Student: The target is an IrrE N-terminal-like domain-containing protein from Microbacteriaceae: MENWSNPSRKPRERGRAYDPYAHAEELGLAVIFRPLRVSHERWLPSAHTIVIQESLRSVHRRNALAHGIAHCVLGHEDDRPKHEVQADRFAASNLIDLDEFRAIARWAPDLEHLVAELGVTKRLARAFVAQHADLSRHADLA

The starting minibinder is: QVYNSAGLSPAQLEEIEEEAQRLDAEAEARGENELEQEDEEPEGPMTFTQMLVVYFGPEFLKQRQ

Modelled complex:
Amino acid sequence: MENWSNPSRKPRERGRAYDPYAHAEELGLAVIFRPLRVSHERWLPSAHTIVIQESLRSVHRRNALAHGIAHCVLGHEDDRPKHEVQADRFAASNLIDLDEFRAIARWAPDLEHLVAELGVTKRLARAFVAQHADLSRHADLA
Amino acid sequence: QVYNSAGLSPAQLEEIEEEAQRLDAEAEARGENELEQEDEEPEGPMTFTQMLVVYFGPEFLKQRQ
Repeated sequence: MENWSNPSRKPRERGRAYDPYAHAEELGLAVIFRPLRVSHERWLPSAHTIVIQESLRSVHRRNALAHGIAHCVLGHEDDRPKHEVQADRFAASNLIDLDEFRAIARWAPDLEHLVAELGVTKRLARAFVAQHADLSRHADLA
Repeated sequence: QVYNSAGLSPAQLEEIEEEAQRLDAEAEARGENELEQEDEEPEGPMTFTQMLVVYFGPEFLKQRQ
């Protein structure tokens, strides 16, 4: 739990206010934009560097950077399928604010409208739900 | 565009790009392709309504709009 009552450390903004470029700078990451054959991004732990596919449009670019930051923070050193799931969930937790999600979900007619309003990909919205599901049944049991 | 807070030299950047290309070529050889669009395929294993039920519970559906 982040403790914002300590004024020397403030919680990182989430959702639309989250700035992955500022986050990468705080982590001392190099971020470079180059052509890649098939990937949105490559995390290079030995170089402390994220390479982003230079052709990505702004939403995918922002999401790709958040995903690479997740690999750095989680300390991933190799390509494993579980690392991708973990990185998706971590990136989604930065890119999506719970209150913003709830507000849009009240009116959005489908997933496409929801993700457009959130500024994220469908993949990361699904990862958000998988990680942060609020089960009403918990409240019913209490 | 490069955000280089680590102060990497041009030679270091070239080596990084070569390593990134090598890893990406390995991903391509495995049949991976993130650049394919996620467009007209059905929503993943969970529909939008199922997502809402999982996240907010079934009562949320009565309160939408």

How does it sit?

Tutor: The binder's first residues pair with the target strand at Val31 and Phe33. Helix 1 crosses target Leu44 and Val51, and joins helix 2 in holding the target loop around Val38. Helices 3 and 4 cover a largely hydrophobic target surface including Phe101, Leu111 and Val129. These structures are computed, so every binding effect is a prediction rather than a measurement.

Student: Call the best design so far the parent. The first step changes binder Pro45, a loop residue with no steady contact. Should I expect Pro45Ala to boost binding?

Tutor: Yes, a boost is predicted, and this becomes the parent. Ala45 only grazes target Arg126, but binder Glu41 gains a salt bridge to target Lys122, while binder Ser5 loses a hydrogen bond. Removing proline may let the loop settle differently.

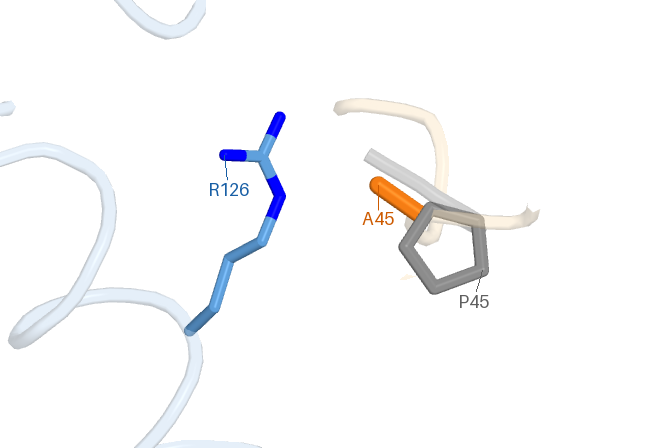
Pro45Ala beside target Arg126, with the old side chain gray, the new one orange and target residues blue. These views use one predicted model apiece and draw its polar contacts as dashes; the text goes by what most predictions agree on, which may be fewer bonds.

Student: Binder Leu13 touches target Ile32, Glu17 pairs with target Arg34, Glu34 bonds to target Val38, His40 and Arg123, and Glu38 brushes target His40 and His60. Does Leu13Tyr + Glu17Arg + Glu34Val + Glu38Arg, across helices 1 and 2, make a weaker binder?

Tutor: Yes, a weaker one is predicted. Tyr13 and Arg38 touch the target, but Arg17 faces a like charge and Val34 loses the glutamate's bonds. Lost charge pairing is a plausible cause, though no swap is isolated.

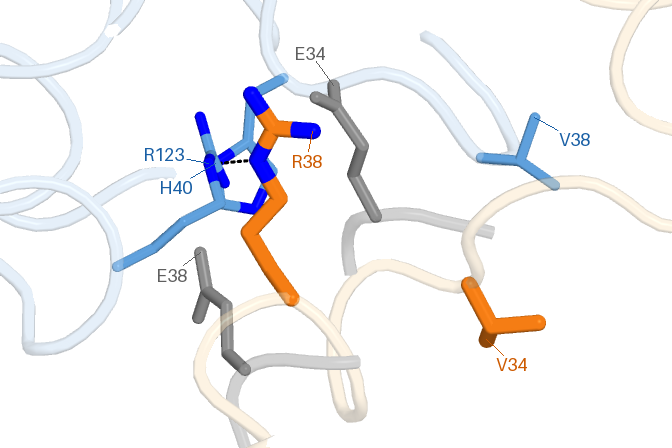
Glu34Val and Glu38Arg near target Val38, His40 and Arg123, with the old binder overlaid on the new pose.

Student: Glu28 in helix 1 forms a salt bridge with target Arg37. Is Glu28Lys predicted to strengthen or weaken binding?

Tutor: Neither, so the parent stays. Lys28 meets a like charge but still rests against target Val38, suggesting that this bridge contributes little.

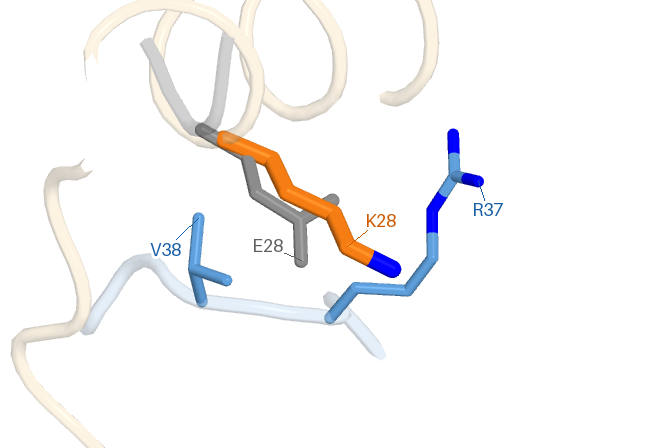
Glu28Lys beside target Arg37 and Val38.

Student: Ser5, in the binder's opening loop, skims target Ala30 and Ile32. Is Ser5Gln tolerated without loss of affinity?

Tutor: Yes, predicted affinity is about the same, and the swap is not kept. Gln5 brushes target Glu25, apparently trading one marginal contact for another.

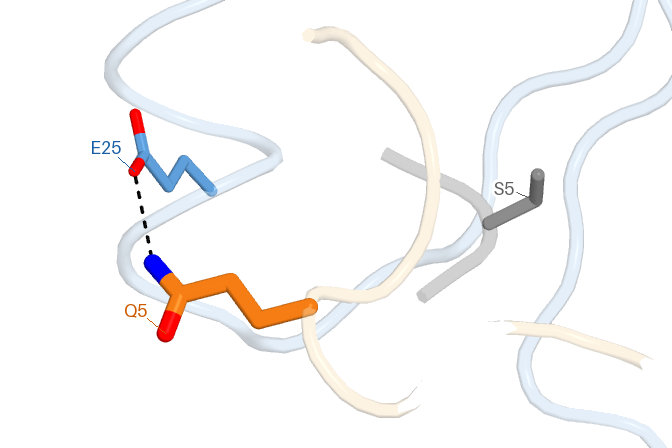
Ser5Gln near target Glu25, with the old binder overlaid on the new pose.

Student: Binder loop residue Glu41 pairs with target Lys122 and Arg126. What consequence does Glu41Trp have for binding?

Tutor: Essentially none is predicted, so Glu41 stays. Tryptophan lies against target Leu111, Ala125 and Arg126, and that packing may offset the lost salt bridges.

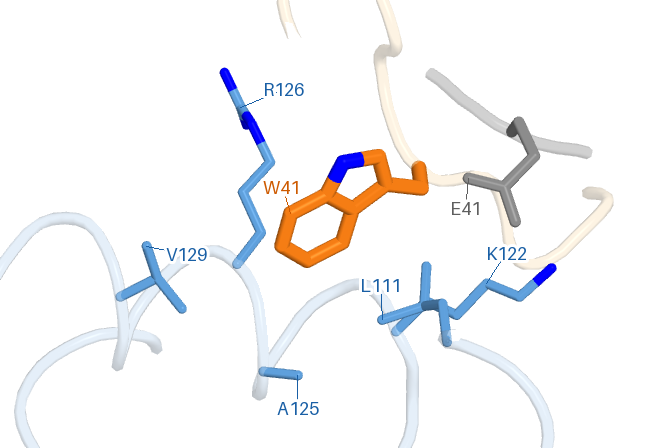
Glu41Trp near target Leu111, Lys122, Ala125 and Arg126, with the old binder overlaid on the new pose.

Student: Phe48 in helix 3 nestles against target Ala108 through Leu111, plus Leu114. Should I expect Phe48Tyr to boost binding?

Tutor: No, expect no change, and the parent stands. Tyrosine keeps those contacts and hydrogen-bonds to the backbone of target Ala108, perhaps just repaying the cost of taking its hydroxyl out of water.

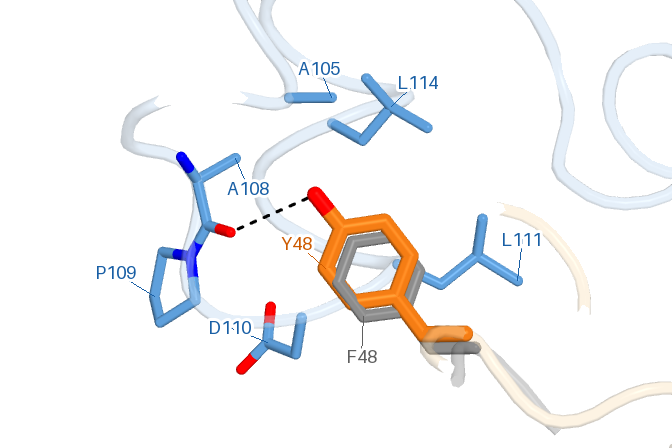
Phe48Tyr among target Ala108, Pro109, Leu111 and Leu114.

Student: Binder loop residue Asn4 touches target Glu25 and bonds to the backbone of target Leu29. I wonder whether Asn4Val makes a weaker binder.

Tutor: Not weaker, just equivalent in the predictions, so Asn4 remains. Valine only grazes target Val31 and Ile32, which suggests the asparagine's bond is dispensable.

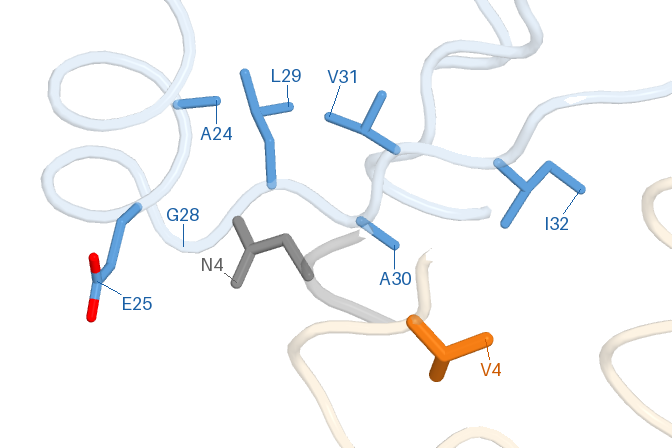
Asn4Val near target Glu25, Leu29, Val31 and Ile32.

Student: Binder Ala20 sits against target Arg42 and Val51, while binder Glu28, Ala45 and Phe48 have the contacts we discussed. Is Ala20Ile + Glu28Arg + Ala45Gly + Phe48Ser predicted to strengthen or weaken binding?

Tutor: Predicted to weaken it greatly. The binder cannot be placed reliably, so its new contacts are unknown. Serine may leave the hydrophobic site unfilled and isoleucine may crowd helix 1, but the effects cannot be separated.

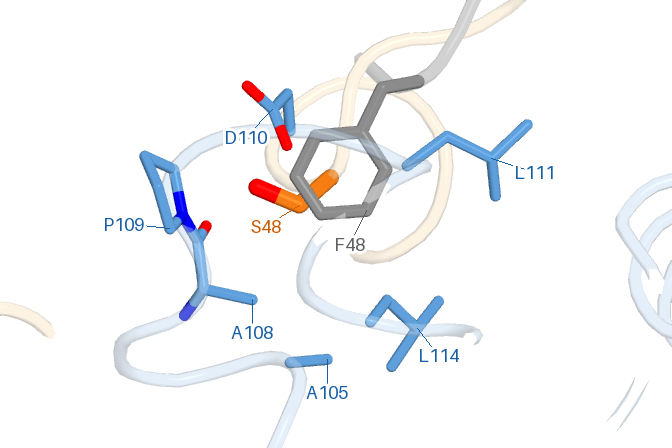
Phe48Ser near target Pro109, Leu111 and Leu114, with the variant overlaid on the parent's pose.

Student: Binder Asp24 hydrogen-bonds to target Arg37, Val38 and Ser39, and Glu38 skims target His40. Binder Phe56 covers target Leu98, Phe101 and Arg102, and Arg64 bonds to the target backbone at Ala105 and Ala108. Is Asp24Tyr + Glu38Tyr + Phe56Asp + Arg64Met tolerated?

Tutor: No, predicted affinity falls sharply, and no trustworthy arrangement emerges. Dismantling the hydrogen bonds and putting a charge on a hydrophobic patch could both contribute. The parent stays.

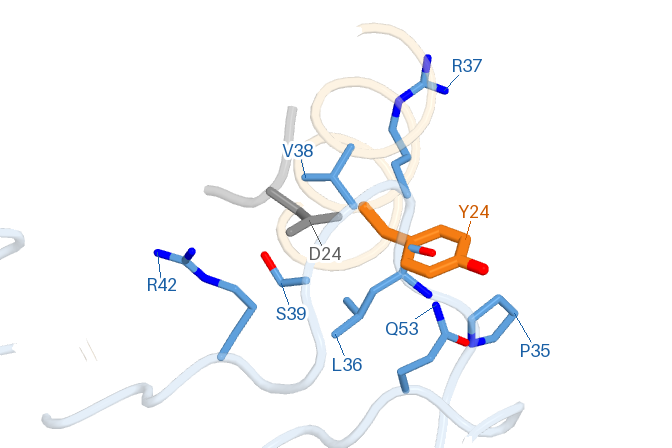
Asp24Tyr near target Arg37, Val38 and Ser39, with the variant overlaid on the parent's pose.

Student: Tyr55 in helix 3 contacts target Leu98, Phe128, Val129 and His132. What does Tyr55Ala do to binding?

Tutor: Predicted binding becomes stronger, making this the new parent. Ala55 keeps a backbone hydrogen bond to target His132 and gives up the ring's packing. The contacts don't explain the gain, though the ring may have fitted awkwardly.

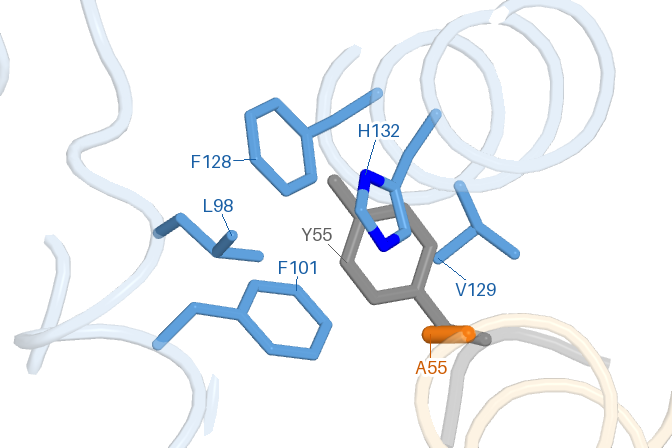
Tyr55Ala beside target Leu98, Phe128, Val129 and His132.

Student: Glu19 in helix 1 leans on target Leu44. Should I expect a boost from Glu19Ile?

Tutor: No, expect no change, so Glu19 stays. Isoleucine touches the same leucine, and its greater hydrophobicity seems to add nothing.

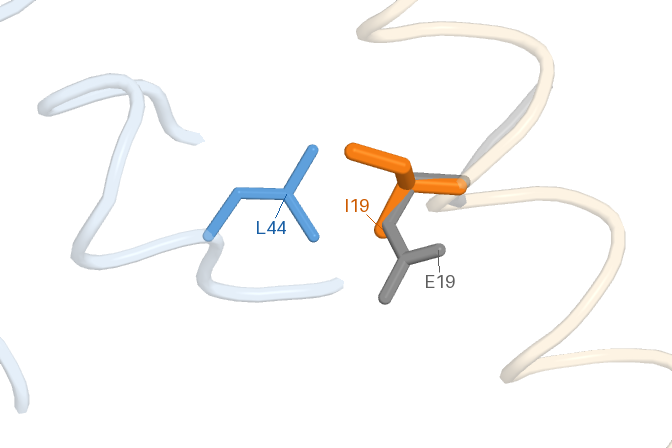
Glu19Ile beside target Leu44.

Student: Binder loop residue Leu8 rests on target Ala30. Could you tell me if Leu8Gln makes a weaker binder?

Tutor: It is predicted to be equivalent, and is not carried forward. Gln8 hydrogen-bonds to target Thr49, possibly compensating for the lost packing.

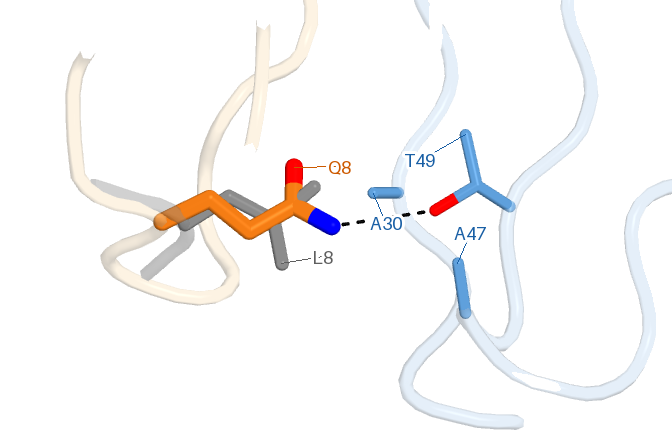
Leu8Gln near target Ala30, Ala47 and Thr49.

Student: Back to binder Phe48, in its site by target Pro109 and Leu111. Is Phe48Met predicted to strengthen or weaken binding?

Tutor: Neither, and the parent stands. Methionine keeps every neighbor except target Pro109, and contacts appear elsewhere, including binder Gln63 with target Arg106. A flexible hydrophobic chain can apparently replace the ring.

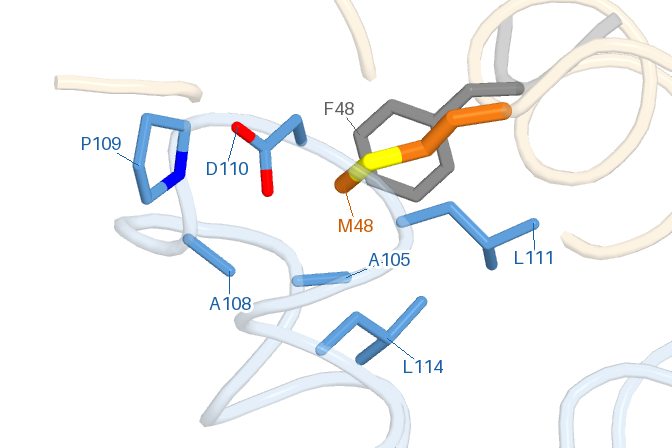
Phe48Met among target Ala108, Pro109, Leu111 and Leu114.

Student: In this parent, Val2 and Gln37 have no steady contact, Ser5 skims target Glu25, Gly28 and Leu29, and Leu8 touches target Ala30. Is Val2Tyr + Ser5Ala + Leu8Lys + Gln37Glu tolerated without loss of affinity?

Tutor: Yes, predicted affinity even improves, and all four enter the parent. Tyr2 lies against target Ile32, Ala5 grazes target Ala30, and Lys8 keeps the leucine's contact while bonding to the backbone of target Ala47. Glu37 stays clear. Binder Tyr3 also gains contacts with target Glu25 and Val31. A better-seated opening segment may explain the gain, but no single swap can take credit.

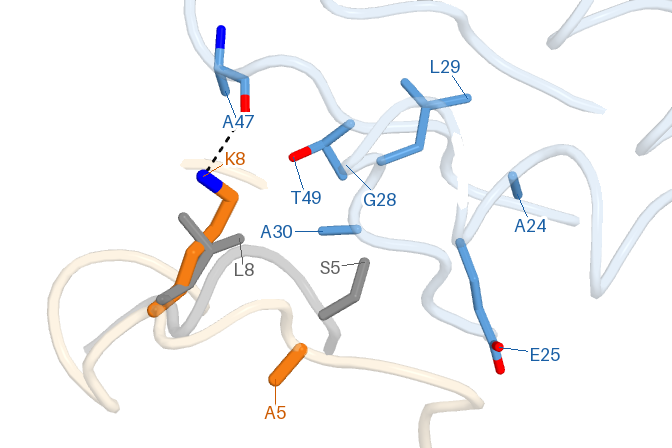
Leu8Lys and Ser5Ala near target Glu25, Ala30 and Ala47.

Student: Ala20 in helix 1 faces target Arg42 and Val51. What consequence does Ala20Met have?

Tutor: Modelled binding becomes weaker, so alanine stays. Methionine reaches target Arg34, Leu36 and Val51, but binder Glu17 loses packing against target Arg34, as does binder Tyr3 against target Glu25. The larger side chain probably disturbs a close fit.

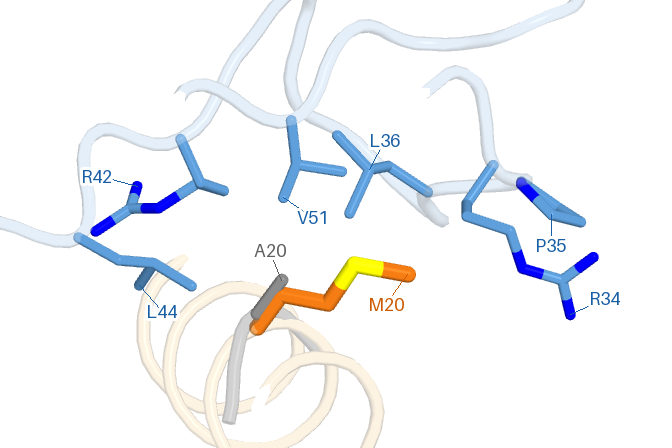
Ala20Met among target Arg34, Leu36, Arg42 and Val51.

Student: Binder Phe48 still occupies its site beside target Leu111. Should I expect Phe48Tyr to boost binding in this parent?

Tutor: No, again expect no change, and Phe48 remains. The bond to target Ala108 returns and binder Met46 meets target Val129, but the hydroxyl appears merely tolerated.

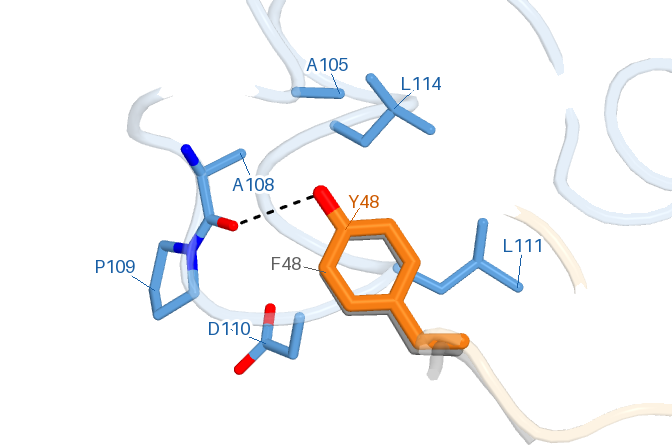
Phe48Tyr beside target Ala108, Asp110, Leu111 and Leu114.

Student: Glu37 in helix 2 has no lasting target contact. Does reverting it with Glu37Gln make a weaker binder?

Tutor: Not weaker, just equivalent by prediction, so Glu37 stays. Glutamine makes no steady contact either, suggesting that the earlier combined gain comes from the swaps in the opening segment.

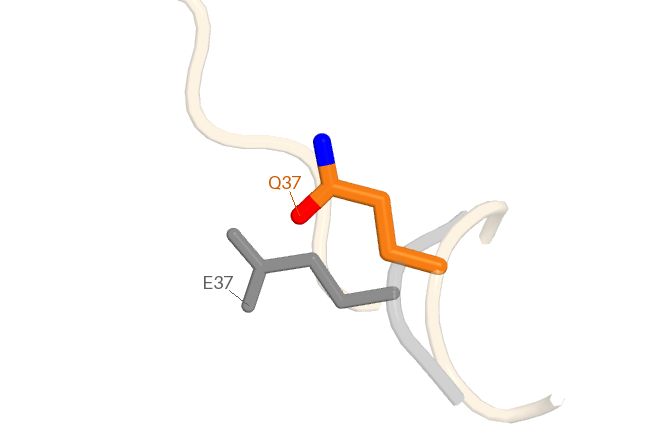
Glu37Gln, with no target residue close enough to draw.

Student: Which design ranks best overall?

Tutor: The one carrying Val2Tyr + Ser5Ala + Leu8Lys + Gln37Glu + Pro45Ala + Tyr55Ala. It ranks far above the start in the predictions, with a confidently modelled interface: QYYNAAGKSPAQLEEIEEEAQRLDAEAEARGENELEEEDEEPEGAMTFTQMLVVAFGPEFLKQRQ

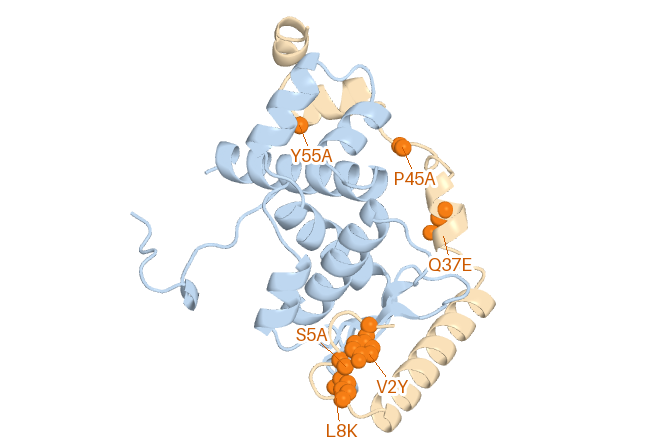
The final complex, with the target pale blue, the binder pale orange and side chains that differ from the start as orange spheres.

Student: So what does this target want from a binder?

Tutor: The predictions favor an opening segment paired with the target strand, with Tyr3 supported by Tyr2, Ala5 and Lys8 as a group. They favor a small residue at binder position 20, and alanine over proline at 45 and over tyrosine at 55. Position 48 suits a large, mostly hydrophobic side chain, with phenylalanine, tyrosine and methionine about equal.

They also favor keeping acidic Glu17 opposite target Arg34, Asp24 and Glu34 bonded to the target loop around Val38, Phe56 against target Phe101, and Arg64 bonded to the target backbone, although that evidence comes only from combined swaps. Binder positions 4, 19, 28, 37 and 41 tolerate the single swaps tried. Avoid bulk at 20, and avoid combinations that strip the acidic anchors or put small polar or charged residues at 48 or 56.